A nanobody against a VOC domain-containing protein

Target, a VOC domain-containing protein or one domain of it: MIKFAYTILYVQNVTKTVDFYEKAFGFTRKFIAPGNDYAELLVGETTLSFAAVALAKTNLKNGFIESNLEDKPFGIEIGFTTDNVIETIATAEKAGALIVENPKTKPWGQTVAYLRDPDGFLIEICTPMN

Starting binder, a nanobody of 122 residues: QVQLQESGGGLVQPGGSLRLSCSASGSTSPMDAMGWYRQALGKQRELVANILLDGTTKYIDSVKGRFTISRDNAKNMVYLQMNSLKPEDTAVYFCNAYLVEGDSPAGAHEYWGQGTQVTVSS

Predicted structure:
């Protein structure tokens, strides 16, 4: 049986990234590993994980493209829902996020905004569909 | 594959009424939003009225109290009852709909009808 267990973001500084996600969104850390090169946050029913680029490279002989704010985001997004998009965006920006699309209410009633975290990963913040 | 088809346009005198209808075919699910836009000659297309799946409505100020939007979710139909028509209401009226697959805006699809002419002439 296959389960979707976690998403892992490769980042330069794991402890700084964890601090951002805790401050921006109030997520609870599960742990930061000794050596500060791997961490997990509890995000609803799934795990959001971070690995230092140096650690991730030990497993991937052909490497990968590193995320950063100077380049366009990767063609992926991490989606979070909240009833308070405007408040969430303000808190995230104060914590260090870059707003790339301000909150807009879509014709079907959903409010949506887009951010980049300090490592350059694309985040969608929206109200739930009901 | 979703297709929108308008009907009910035409020529009417000031103060008259028309009822526009639009059907959405090609989907077994109700549209998450349906609405009407209009485009007068030489002007940009503008929202007239919108209605969500739960019945929540929105109107532009110039039509409030005169136009009523409604929908039949089982038939995937939207209607615009236009009363007290004015020459300023003369435009091509377009049916618009959104179907959101899943819970993310990334799964939203927008559809447009071909338009139906409404002419209010003195």
């Amino acid at each position: 049986m296959i389960k979707f267990a976690y998403t892992i973001l490769y980042v330069q500084n794991v402890t700084k990234t964890v601090d951002f996600y805790e401050k921006a969104f109030g997520f609870t850390r599960k742990f930061i590993a000794p050596g500060n090169d791997y961490a997990e946050l509890l995000v609803g029913e799934t795990t959001l994980s971070f690995a230092a680029v140096a650690l991730a490279k030990t497993n991937l002989k052909n490497g990968f493209i590193e995320s950063n704010l100077e380049d366009k985001p990767f063609g992926i997004e991490i989606g979070f829902t909240t009833d308070n998009v405007i408040e969430t965006i303000a808190t995230a920006e104060k914590a260090g996020a870059l707003i790339v699309e301000n909150p807009k209410t879509k014709p079907w009633g959903q409010t949506v905004a887009y951010l980049r975290d300090p490592d350059g990963f694309l985040i969608e913040i929206c109200t739930p569909m009901n | 594959q979703v297709q929108l088809q308008e009907s009910g346009g035409g020529l009417v005198q000031p103060g008259g009424s028309l009822r526009l209808s639009c059907s959405a075919s090609g989907s077994t699910s109700p549209m998450d939003a349906m609405g009407w836009y209009r485009q007068a000659l030489g002007k940009q297309r503008e929202l007239v009225a919108n209605i969500l799946l739960d019945g929540t409505t929105k109107y532009i100020d110039s039509v409030k109290g005169r136009f009523t939007i409604s929908r039949d979710n089982a038939k995937n139909m939207v209607y615009l009852q236009m009363n007290s028509l004015k020459p300023e209401d003369t435009a091509v009226y377009f049916c618009n709909a959104y179907l959101v697959e899943g819970d993310s805006p990334a799964g939203a699809h927008e559809y447009w009808g071909q338009g139906t002419q409404v002419t209010v002439s003195s």

The site combined target strand residues (T81, K106, G109, Q110, V112, Y114, E124, C126) with loop residues (E77, P107, W108, T127, P128, M129). At the start, the binder's A33, L52, Y98, V100, P105 and A108 gathered around target W108, while its N50, D103 and S104 supplied hydrogen bonds. Numbering is sequential along each chain, not by an antibody scheme. All structures and outcomes here were computed, and none was measured in a laboratory.

1. L52F, in the binder's CDR2, brought a large predicted loss. Leucine had rested against target W108, but with phenylalanine no reliable binding pose emerged. The rigid ring may have been too bulky for this spot.

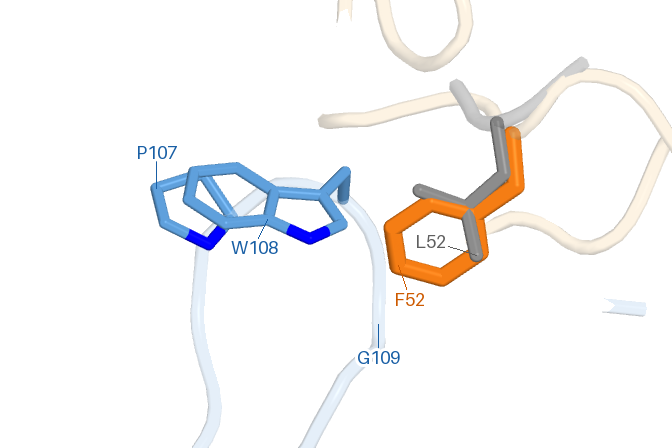
L52F near target P107, W108 and G109, with the old side chain gray, the new one orange and target residues blue. Here and below, any dashes link polar atoms that lie close in one sampled model; a bond that most other predictions lack is treated as absent in the text.

2. E101R, in CDR3, gave a predicted gain and entered the working design. Neither side chain touched the target consistently, so direct contacts did not explain the result. Nearby, binder D103 exchanged its packing on target M129 for a hydrogen bond to that residue's backbone, hinting at an indirect effect of the charge reversal.

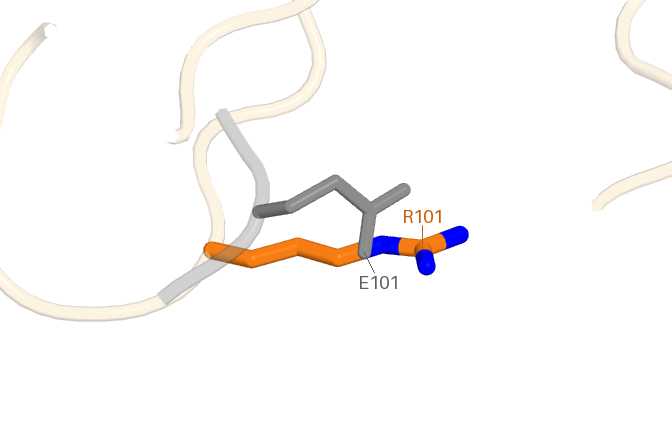
E101R, with no target residue close enough to be drawn.

3. A106L, also in CDR3, produced a predicted gain and was kept. Alanine had made no steady contact, and leucine only grazed target E77, while binder S104 lost its hydrogen bond to target E124. These contacts offered no clear reason for the improvement.

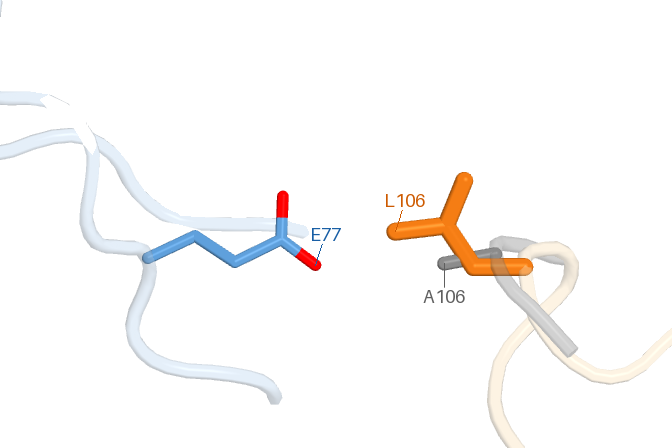
A106L beside target E77.

4. D103Y, in CDR3, led to a predicted loss. Aspartate had packed against target T81 and hydrogen-bonded to the backbone of target M129. Tyrosine did neither, keeping only the bond from its own backbone to target Q110. Binder S104 regained its bond to target E124, but that apparently did not make up for losing a short polar group.

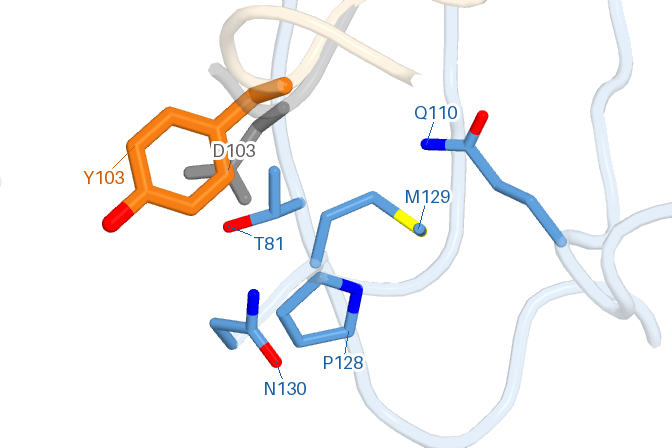
D103Y among target T81, Q110 and M129.

5. L52I left the prediction essentially unchanged, and the working design kept leucine. Both isomers lay against target W108 and G109. This CDR2 position seemed to accept either branching pattern in an aliphatic side chain of that size.

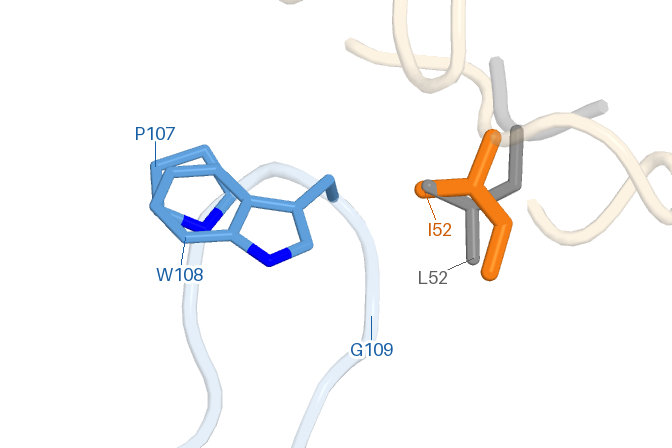
L52I near target P107, W108 and G109.

6. A33F, in CDR1, caused a large predicted loss. Alanine had touched target W108, and phenylalanine reached P107 as well, with the bond from binder S104 to target E124 also returning. However, binder N50 lost its hydrogen bond to the target P107 backbone, and binder L52 lost contact with target G109. The ring probably wedged the target loop away from CDR2.

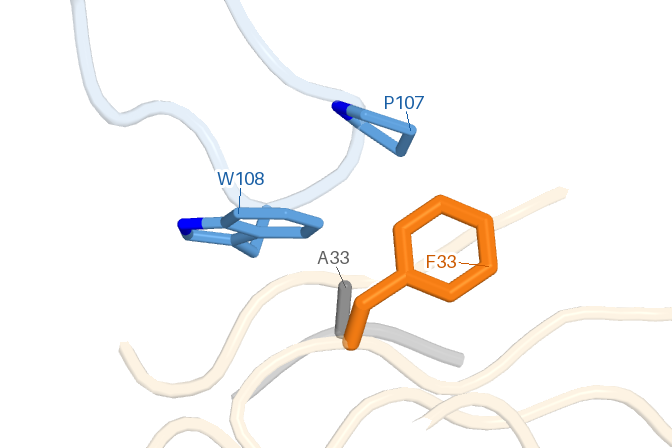
A33F beside target P107 and W108.

7. With P105G, in CDR3, came a large predicted loss. Proline had packed on target V112 and E124, whereas glycine offered only a backbone hydrogen bond to target Q110. Removing the side chain likely left the strand surface uncovered and may also have loosened the binder's loop.

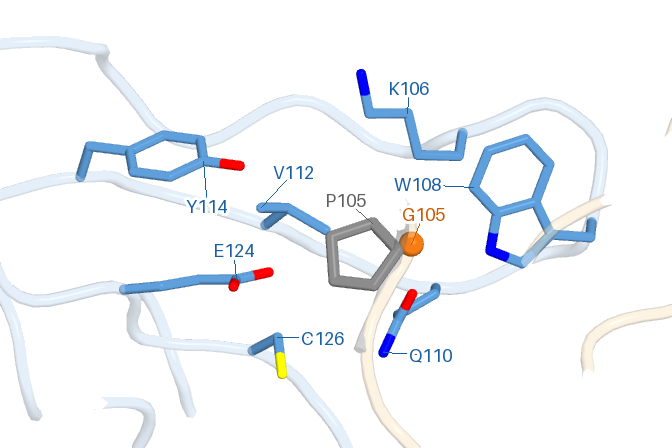
P105G near target Q110, V112 and E124.

8. D32I, in CDR1, resulted in a predicted loss. Isoleucine kept the aspartate's contact with target M129 and added one with W108, while binder P105 picked up target Q110. The added packing did not account for the decline; this position may simply have suited a polar residue better.

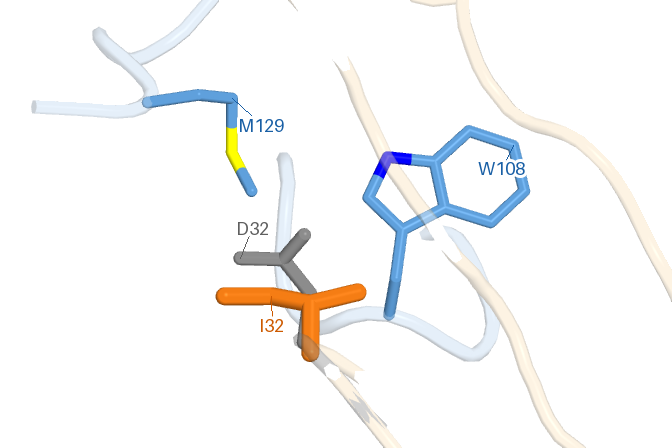
D32I beside target W108 and M129.

9. D103H registered a predicted loss. Like tyrosine, histidine kept the backbone bond to target Q110 but gave up target T81 and the bond to the M129 backbone. New contacts from binder S104 to target E124 and from binder P105 to target W108 did not compensate. A ring, even a polar one, seemed a poor fit here.

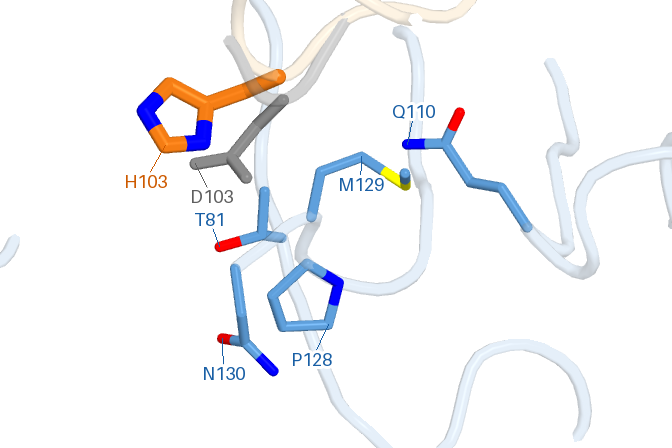
D103H among target T81, Q110 and M129.

10. D103N made no appreciable predicted difference, so aspartate stayed. Asparagine reproduced the contacts with target T81, Q110 and M129, and binder S104 again bonded to target E124. Taken with the two ring replacements, this suggested that compact shape and hydrogen bonding mattered more than negative charge.

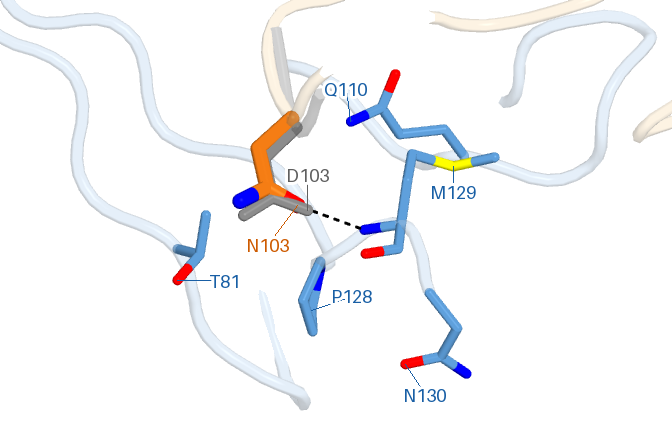
D103N among target T81, Q110 and M129.

11. P105E yielded a predicted gain and joined the working design. Where proline had packed on target V112 and E124, glutamate formed a salt bridge with target K106, hydrogen-bonded to Y114 and lay against W108, V112 and Y114. Binder S104 also recovered its bond to target E124. The new carboxylate sat near the like charge of target E124, but its favorable partners apparently outweighed any repulsion.

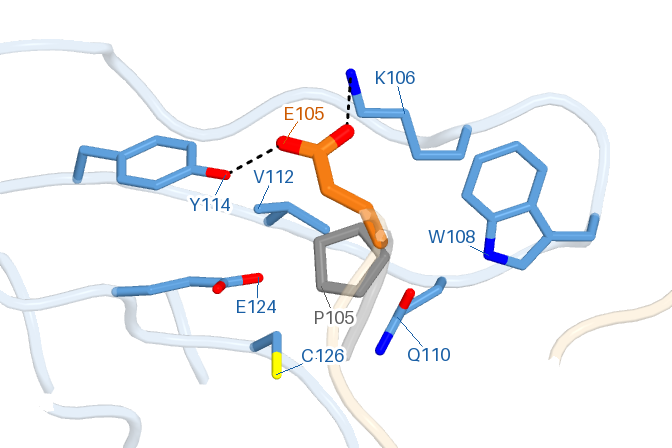
P105E among target K106, W108, V112, Y114 and E124.

12. V100L, in CDR3, incurred a large predicted loss. Valine had touched both W108 and M129 of the target, while leucine retained only M129, although binder D103 gained a hydrogen bond to the backbone of target N130. Valine's shorter, beta-branched shape probably fitted against the tryptophan in a way that leucine could not.

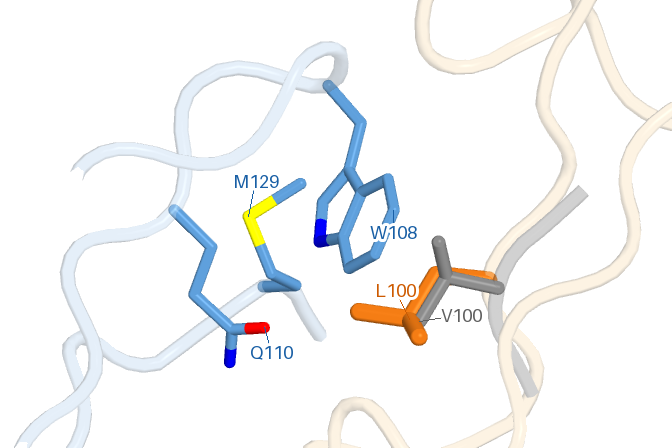
V100L near target W108 and M129.

13. E105D showed a predicted loss against the glutamate in the working design. Aspartate preserved the salt bridge to target K106, the hydrogen bond to Y114 and the contacts with W108 and V112, and it remained close to E124. It packed on target K106 but no longer on Y114. With the charge unchanged, glutamate's extra methylene presumably gave better reach and packing.

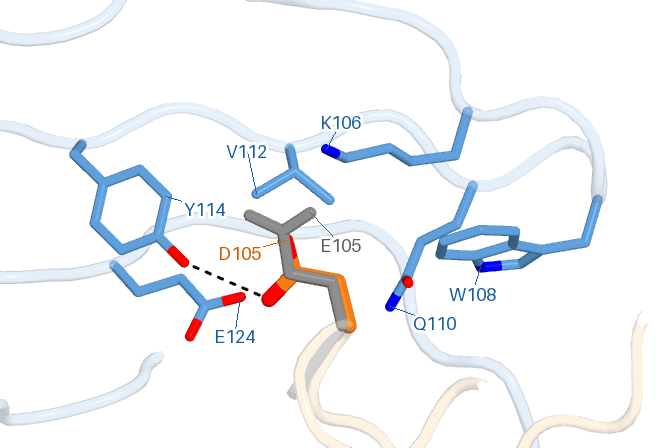
E105D among target K106, W108, V112, Y114 and E124.

14. S104H, in CDR3, ended in a large predicted loss. Serine's hydroxyl had been hydrogen-bonded to target E124, whereas histidine merely brushed Q110 and E124. Because step 3 had improved the design while losing that same bond, the ring's bulk was probably part of the problem.

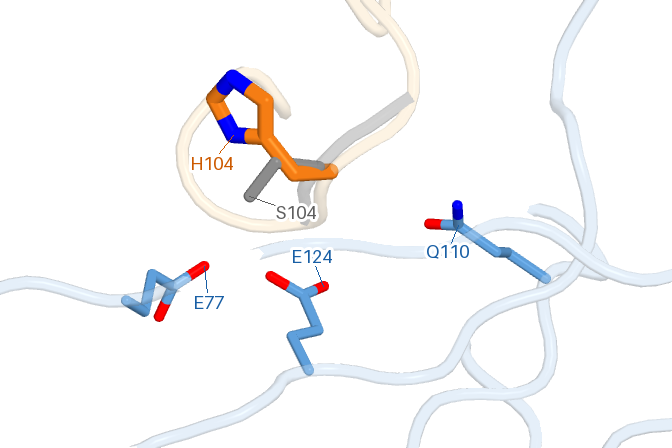
S104H near target E77, Q110 and E124.

15. For G102P, in CDR3, the outcome was a large predicted loss. Glycine had made only faint contact with target M129, yet the proline variant had no dependable pose. Glycine allows backbone angles that proline forbids, and the loop may have needed them to present the residues that followed.

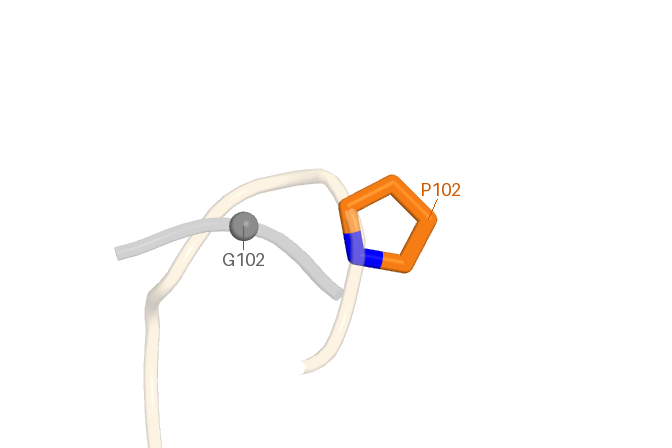
G102P, with the variant laid onto the earlier design's pose and no target residue close enough to be drawn.

16. Y98V, near the start of CDR3, carried a large predicted loss. Tyrosine had covered target P107 and W108, but valine reached only W108. The pose shifted, and binder L52 lost contact with target G109. The broad aromatic ring had likely helped to seat the whole target loop.

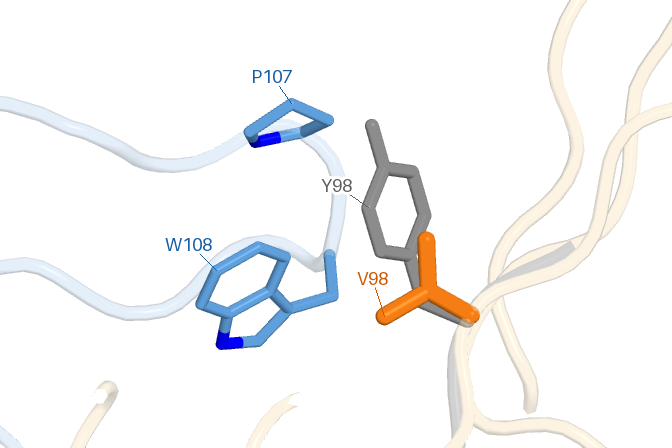
Y98V beside target P107 and W108.

The best design was the working design from step 11, carrying E101R + A106L + P105E. It showed a large predicted gain over the start, and its interface was modelled with confidence.

Final binder: QVQLQESGGGLVQPGGSLRLSCSASGSTSPMDAMGWYRQALGKQRELVANILLDGTTKYIDSVKGRFTISRDNAKNMVYLQMNSLKPEDTAVYFCNAYLVRGDSELGAHEYWGQGTQVTVSS

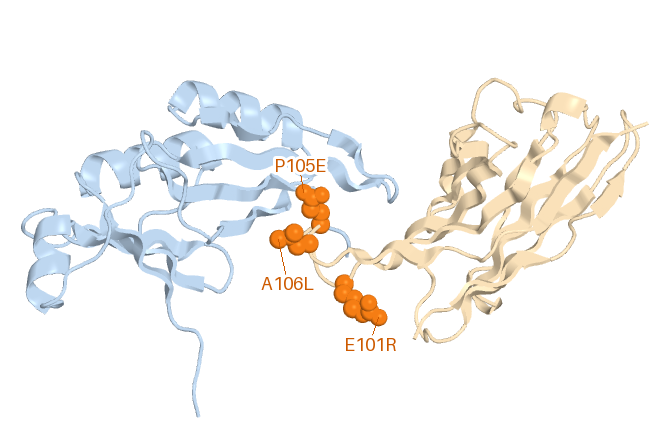
The whole final complex, with the target pale blue, the binder pale orange and the side chains that differ from the start as orange spheres.

Around target P107, W108 and G109, the predictions favored a close fit of binder side chains: a small alanine at 33, leucine or isoleucine at 52, an aromatic tyrosine at 98 and valine at 100, which also reached target M129. The binder's N50 bond to the target P107 backbone and its A108 contact with target W108 completed this patch, though neither residue was varied.

Along the target's strands, the predictions favored polar CDR3 residues of matching length. These were aspartate or asparagine at binder position 103 for target T81, Q110 and the M129 backbone, serine at 104 for target E124, and glutamate at 105 for target K106 and Y114. They also preferred the binder's flexible G102 and polar D32, along with R101 and L106, whose benefits had no clear explanation in direct contacts.

The predictions disfavored rings at binder positions 33, 52, 103 and 104, proline at 102, isoleucine at 32, leucine at 100, and shortening of Y98 or E105. Added contacts alone were a poor guide, since several replacements touched more of the target and still gave a predicted loss.